The binder covers a broad surface of its target, the alcohol dehydrogenase-like C-terminal domain-containing protein from Agaricales. The site takes in strands near both ends of the target chain, the helices beside them and several loops. Nothing here has been assayed: the structures and all effects on binding are computed.

The target sequence is: MLIQMGVRYCDTCFYCRRGQYLLCENFESLGVTKAGGFAEYVAIQSKKVYKIHNLSDEEATLVEPASCAIHGLDKLNPPVGFEALIFGAGPTAQLLKLNGASKVVIAANKGIKMQIARNLEAGDEYVELDRENPAPQWAKLKEENKYGFDVVIEATGSEQVANDAINFVRRGGSLMIYGVYANSDRVHWSPAKIFGDEIKIIGSFAQTHCFPRAVAYLDSGKIKVKGMVTDVFSIKEFDKALEKMKSKTACKVALKP

The starting minibinder, 63 residues long, is: SEIFDVGNYRVEIDDDGILTIYDKETGEVVIPKITDEEFANFSVQVFVYNDELLILLSLSERS

Modelled complex:
């Protein structure tokens, strides 16, 4: 089983000349995610090939998001034993423990994604967010974690969650902006807090050269994927796949010819 | 905008990044244009794997 990913950059712009290819002014992926949109399109070129032994075709689609998570962890470079809070129930949370986290708290909406995270033991503690009334949950999380977390990752792409996430960062800690936001989204963070606590605020965009490590984690079974892709439909059954997603009983659904 | 073919299907991505997929032989639209309302809580990813399409719908955690 083989997976290949294509990325284009111009090799001539200011950023390419500095070796910062992900920041190319003419950067192209073979799929496009628009901030403010609710859809993401990614194409993988067949000419870049990796061997996969223990994943289905649909499970192999998880290599790309895992590669992005590895890129994010490389940028964070946390010391072994770090404590983490992640907003989002995606596979990224499993990589925190595999990269030496001593404690992982997963905060996400109640639903199928959180149930999968629990079943896979992706975290140590789980907070099922009530987005309509989160204040009691924030107060409880703060009381139970009085010194905050070394690493806080915002992976939901929610403006409101991103705005609040900084309040859980430990002094000297990091906040990673990992989710995809609308261009119009804004947060209001205190400069005095960022300055006084020496907080690092880090963006993570896509990945480069992380695909082999992502394959190694997934194909070895160190990142667990059971239950993430619940249904496979024919490409001609889009209406059925859409209805399954609208029911919110599936995390990921695949369509194949 | 981009247009590319995979097997019997044509993938069109317009200048706004909106996807359409149709059967080249019949002209039938198999994946229609995505509307914000229909996909408020999903992402759609298109993969080309062994010269075949694979489409992944993923539940989003955005509000």
């Amino acid at each position: 089983m083989l997976i290949q990913m294509g990325v284009r950059y111009c090799d001539t712009c200011f950023y390419c000349r500095r070796g910062q290819y992900l920041l190319c002014e003419n950067f192209e992926s073979l799929g496009v995610t628009k901030a403010g949109g609710f859809a993401e399109y990614v194409a993988i070129q067949s000419k870049k090939v990796y061997k996969i032994h223990n994943l289905s075709d649909e499970e192999a689609t998880l290599v790309e998001p895992a590669s992005c998570a590895i890129h994010g962890l490389d940028k964070l470079n946390p010391p072994v034993g770090f404590e983490a809070l992640i907003f989002g129930a995606g596979p990224t949370a499993q990589l925190l423990k595999l990269n030496g986290a001593s404690k992982v708290v997963i905060a996400a909406n109640k639903g199928i994604k959180m149930q999968i995270a629990r079943n896979l033991e992706a975290g140590d503690e789980y907070v099922e967010l009530d987005r309509e009334n989160p204040a009691p949950q924030w107060a409880k999380l703060k009381e139970e974690n009085k010194y905050g977390f070394d690493v806080v990752i915002e992976a939901t792409g929610s403006e409101q969650v991103a705005n609040d996430a900084i309040n859980f960062v430990r002094r000297g800690g990091s906040l990673m902006i990992y989710g995809v936001y609308a261009n119009s989204d804004r947060v209001h963070w205190s400069p005095a807090k960022i300055f006084g606590d020496e907080i690092k605020i880090i963006g993570s965009f896509a990945q480069t050269h992380c695909f082999p490590r992502a394959v190694a984690y997934l194909d070895s079974g160190k990142i667990k994927v059971k239950g993430m892709v619940t249904d496979v439909f024919s490409i001609k059954e889009f209406d059925k796949a859409l209805e399954k997603m609208k029911s919110k009983t599936a995390c990921k659904v695949a369509l194949k010819p | 905008s981009e247009i590319f073919d995979v097997g019997n299907y044509r993938v069109e991505i317009d200048d706004d990044g909106i996807l359409t997929i149709y059967d080249k032989e019949t002209g039938e639209v198999v994946i229609p244009k995505i509307t914000d309302e229909e996909f408020a809580n999903f992402s759609v990813q298109v993969f080309v794997y062994n010269d075949e399409l694979l489409i992944l719908l993923s539940l989003s955690e955005r509000s």

Each variant edits the binder and is compared with the template, the best design so far.

Tyr49Val is predicted to increase affinity greatly relative to the starting design. On the binder's fourth strand, Tyr49 lies against target Leu2, Ile3 and Asp57. Valine keeps the latter two and exchanges Leu2 for Met1. Elsewhere, binder Val30, Leu53 and Leu54 gain contacts with target Ile235, Pro257 and Asp57, respectively, while binder Glu61 loses a hydrogen bond to target Arg131. A compact, branched side chain suits a strand and may let the surrounding interface settle closer. This variant becomes the template.

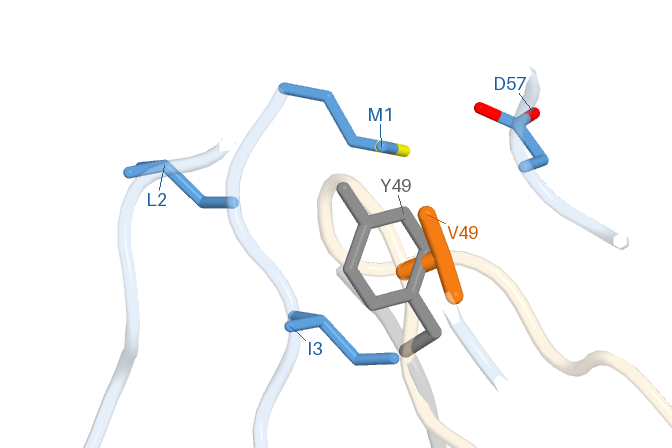
Tyr49Val beside target Met1, Leu2, Ile3 and Asp57, with the old side chain in gray, the new one in orange and target residues in blue. The close-ups each come from a single predicted structure, whose polar contacts are dashed; the description keeps to bonds found in a majority of the models.

Adding Asn50Val should make binding much weaker. In the loop after the fourth strand, Asn50 rests on target Met1 and hydrogen-bonds to the backbone of target Leu2 through both its own backbone and its side chain. Valine loses these bonds and only grazes Met1, which binder Val49 also releases. The amide probably fastens this end of the target chain in a way that a hydrocarbon cannot. Asn50 stays.

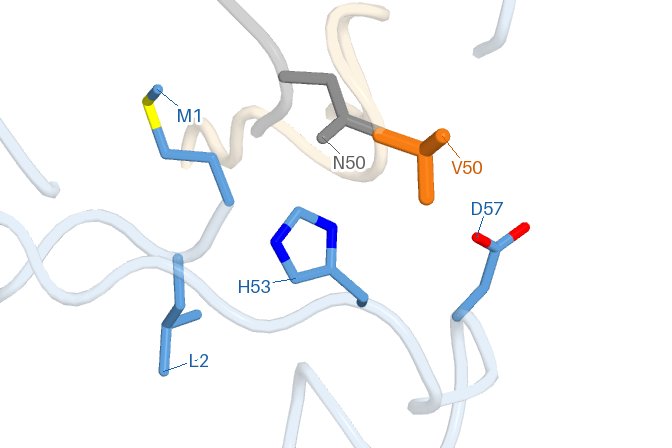
Asn50Val with target Met1, Leu2, His53 and Asp57.

With Phe42Tyr, predicted binding holds steady. Phe42, on the fourth strand, sits against Leu242 and Met245 of a target helix. Tyrosine keeps Met245, trades Leu242 for target Phe38 and Lys246, and makes a backbone hydrogen bond to target Ala39. The rearranged contacts seem to be worth about as much as the old ones, and the edit is not kept.

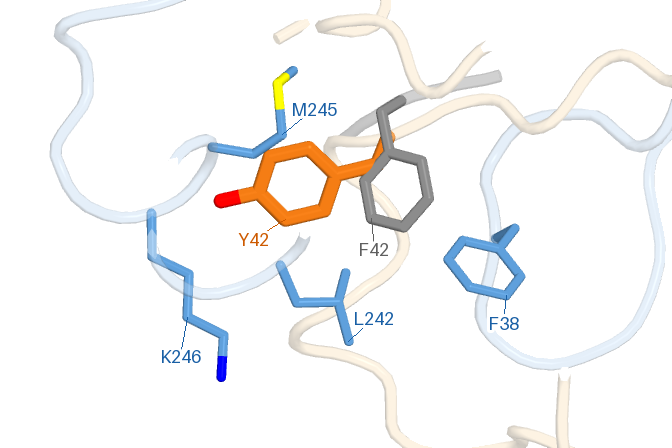
Phe42Tyr among target Phe38, Leu242, Met245 and Lys246.

With Val48Gln, the binder is expected to hold the target less tightly. Val48, also on the fourth strand, pairs its backbone with target Gln4 and presses against that residue. Glutamine preserves the pairing but replaces the packing with a side-chain hydrogen bond. A flexible amide that must give up water to form such a bond may gain less than valine does by fitting closely and favoring the strand shape. The template keeps Val48.

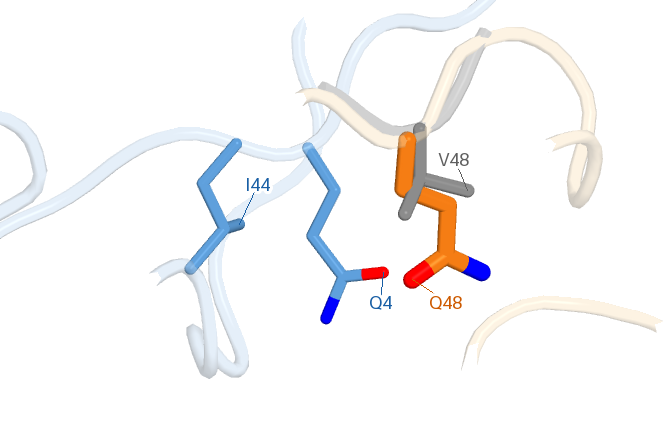
Val48Gln near target Gln4 and Ile44.

Gly17Ile is modelled as an affinity-neutral change. Gly17, on the binder's third strand, only brushes target Tyr41, whereas isoleucine lies against it. Nonpolar contact with an aromatic ring is often useful, but this one may be too peripheral to matter. The edit is dropped.

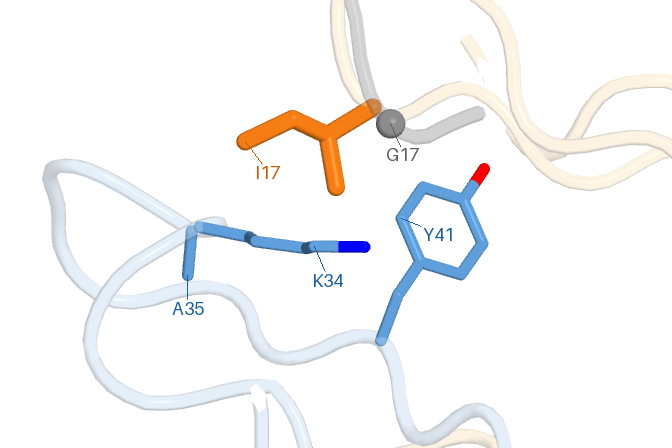
Gly17Ile with target Lys34, Ala35 and Tyr41.

Ala40Lys leaves the predicted interaction undisturbed. Neither alanine nor lysine makes lasting contact with the target from this position in the binder's helix, so the added charge apparently finds no partner. The template is unchanged.

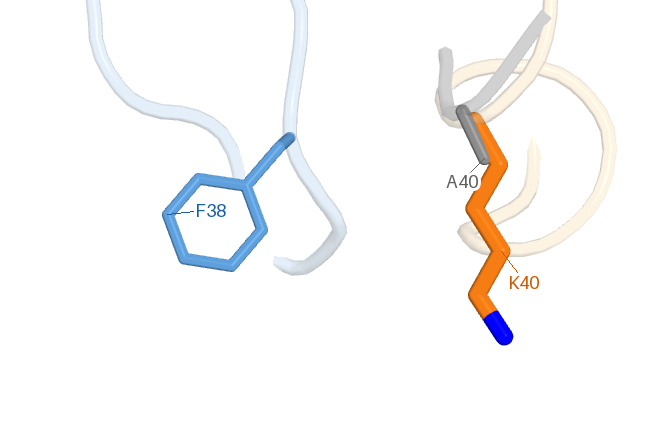
Ala40Lys shown with target Phe38.

Glu52Asp decreases predicted affinity relative to the template. Glu52, on the fifth strand, makes only glancing contact with target Pro257, and the shorter aspartate has no stable contact. So small a loss hardly explains the result. Aspartate is generally less comfortable in strands, which could contribute. Glu52 is retained.

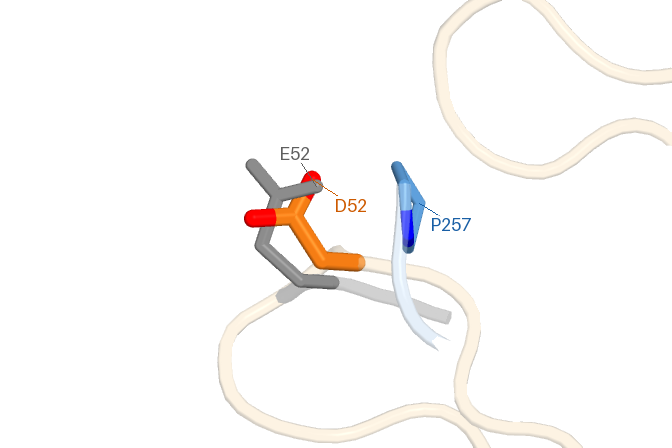
Glu52Asp near target Pro257.

Adding Leu56Phe should weaken binding. Leu56, on the fifth strand, fits against target Lys252 and Ala254. Phenylalanine keeps Ala254, leaves Lys252 and reaches target Asp57, Thr61 and Val229. The binder shifts its position on the target, and binder Gln45 loses its hydrogen bond to target Glu64 while picking up one to the Thr61 backbone. The rigid ring probably needs more room than the original arrangement offers, so touching more residues brings no advantage. Leu56 stays.

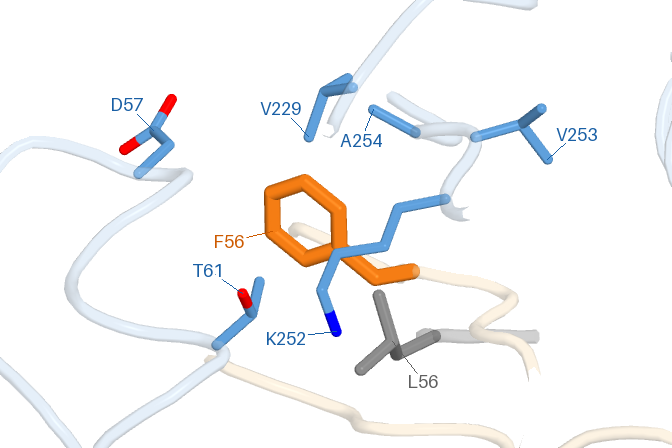
Leu56Phe among target Asp57, Thr61, Val229, Lys252, Val253 and Ala254.

For Leu59Glu, the computed verdict is no real change in binding. Leu59, on the fifth strand, lies against target Lys113 and Cys251 and hydrogen-bonds to both through its backbone. Glutamate retains only the bond to Lys113 but adds a salt bridge to target Lys248. Nearby, binder Ser58 loses its hydrogen bond to target Lys252. Charge pairing in this lysine-rich area plausibly offsets the losses. The edit is not carried forward.

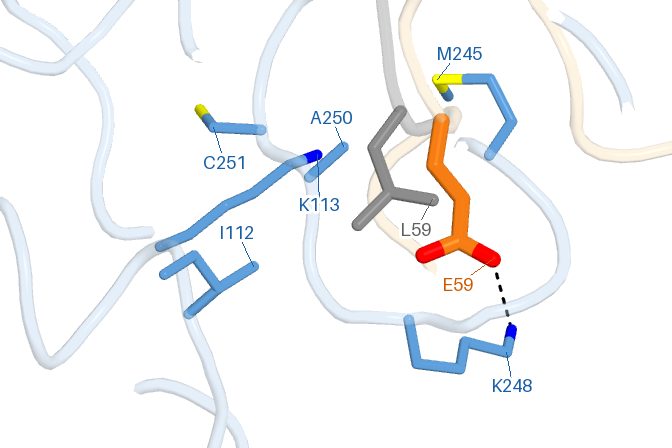
Leu59Glu with target Ile112, Lys113, Met245, Lys248, Ala250 and Cys251.

With Phe39Ile, the binder is expected to hold the target much as before. In the current template, Phe39 extends from the binder's helix onto target Ala39 and Tyr41. Isoleucine meets target Leu242 instead, and binder Glu38 comes to rest on target Lys246. One nonpolar contact seems to substitute for another, and the template stands.

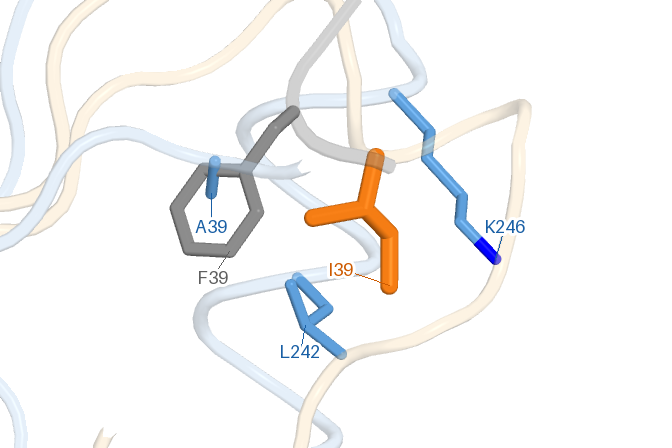
Phe39Ile with target Ala39, Leu242 and Lys246, the old binder overlaid on the new pose.

Phe39Arg is predicted to be an affinity-enhancing change. Arginine gives up the ring's contacts with target Ala39 and Tyr41 and only skims target Glu40. Binder Ile31 gains contact with target Ile235 as binder Leu53 loses it, and binder Glu38 again meets target Lys246. The contacts offer no clear explanation. Removing the ring is evidently not enough, since isoleucine does that too. A positive charge near Glu40 might help, although no salt bridge appears. The template now carries Phe39Arg/Tyr49Val.

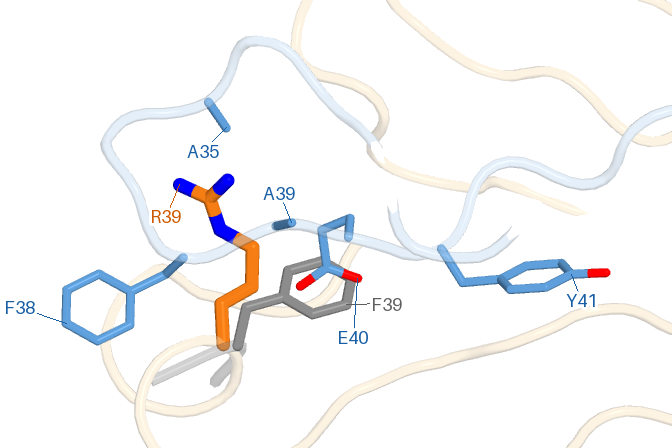
Phe39Arg with target Ala35, Phe38, Ala39, Glu40 and Tyr41.

Leu57Arg severely undermines the predicted interaction. From the fifth strand, Leu57 nestles among target Phe238, Ala241, Met245, Val253 and Leu255, and its backbone pairs with Val253. With arginine, the binder cannot be placed reliably on the target, so no new contacts can be described. The likely cause is that a long, charged side chain cannot settle into this hydrophobic pocket. Leu57 stays.

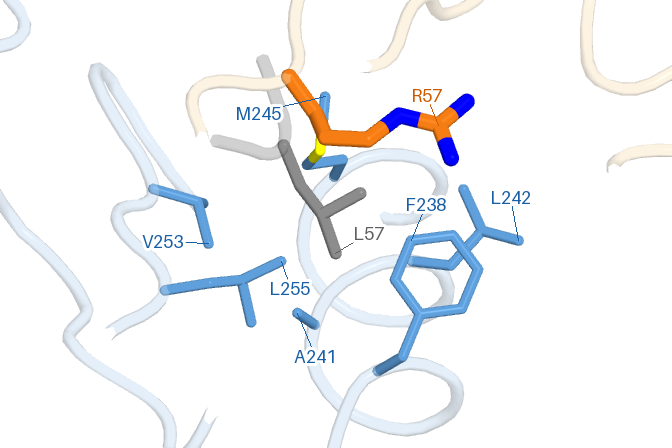
Leu57Arg with target Phe238, Ala241, Leu242, Met245, Val253 and Leu255.

Ser60Ala gives a predicted affinity matching the template's. Ser60, in the loop after the fifth strand, hydrogen-bonds to target Lys113 through its backbone, and alanine does the same. The serine hydroxyl therefore seems dispensable. The edit is not adopted.

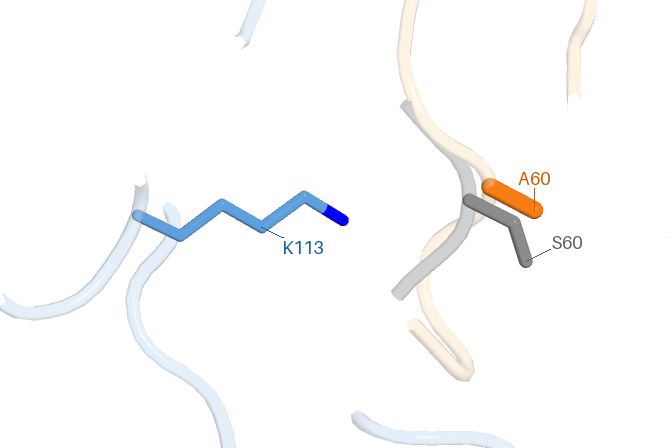
Ser60Ala beside target Lys113.

Adding Phe42Tyr, this time to the template containing Arg39, should make little difference to binding. Both rings lie against target Leu242, Met245 and Lys246. Neighboring contacts shuffle, with binder Leu57 moving off target Phe238 and Leu255 and onto Leu242. As before, this helical surface appears to accept either aromatic ring. Phe42 remains.

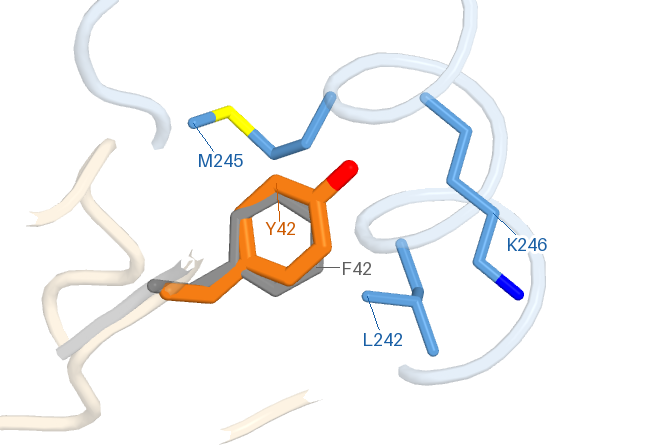
Phe42Tyr against target Leu242, Met245 and Lys246.

With Ile31Lys, modelled binding stays level. Ile31, in a binder loop, contacts target Ile235 and Phe238. Lysine loses Ile235 but still lies on Phe238 and forms a salt bridge with target Glu40. Its hydrocarbon stem can stand in for some nonpolar surface while its tip pairs with the acid, apparently an even exchange. The template keeps Ile31.

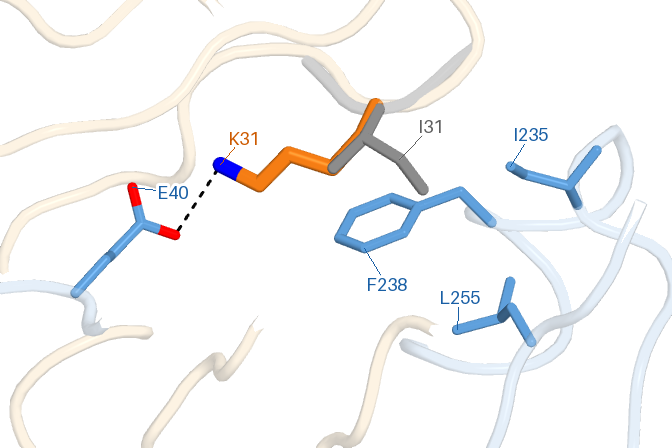
Ile31Lys with target Glu40, Ile235, Phe238 and Leu255.

The best design overall is Phe39Arg/Tyr49Val, which has a confidently modelled interface and is predicted to bind far better than the starting design.

Its sequence is: SEIFDVGNYRVEIDDDGILTIYDKETGEVVIPKITDEERANFSVQVFVVNDELLILLSLSERS

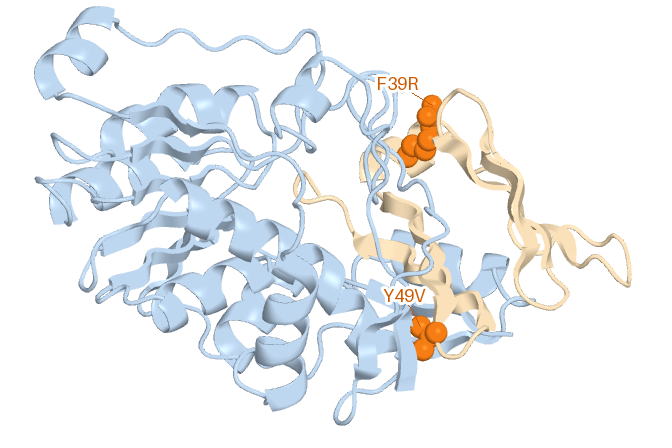
The whole final complex, with the target in pale blue, the binder in pale orange and the side chains that differ from the start as orange spheres.

Against this target, the predictions favor a binder whose strands pair with both ends of the target chain, supported by nonpolar side chains of the appropriate size. At the C-terminal end, binder Ile55, Leu57 and Leu59 make backbone hydrogen bonds to target Leu255, Val253 and Cys251. Position 57 wants a hydrophobic side chain such as leucine for the pocket by target Phe238 and Met245, and position 56 prefers leucine to a bulky ring. At the N-terminal end, the predictions favor valine at binder positions 48 and 49, followed by an asparagine at 50 that can bond to the backbone of target Leu2.

Elsewhere on the binder, arginine is preferred at 39 and glutamate at 52, though the reasons are uncertain. Position 42 accepts phenylalanine or tyrosine. Positions 31 and 59 tolerate a charge that finds an opposite partner, and the changes tried at 17, 40 and 60 bring no predicted benefit. The predictions argue most strongly against putting a charge into the pocket at 57, removing the amide at 50 or keeping tyrosine at 49. They also disfavor glutamine at 48, aspartate at 52 and phenylalanine at 56.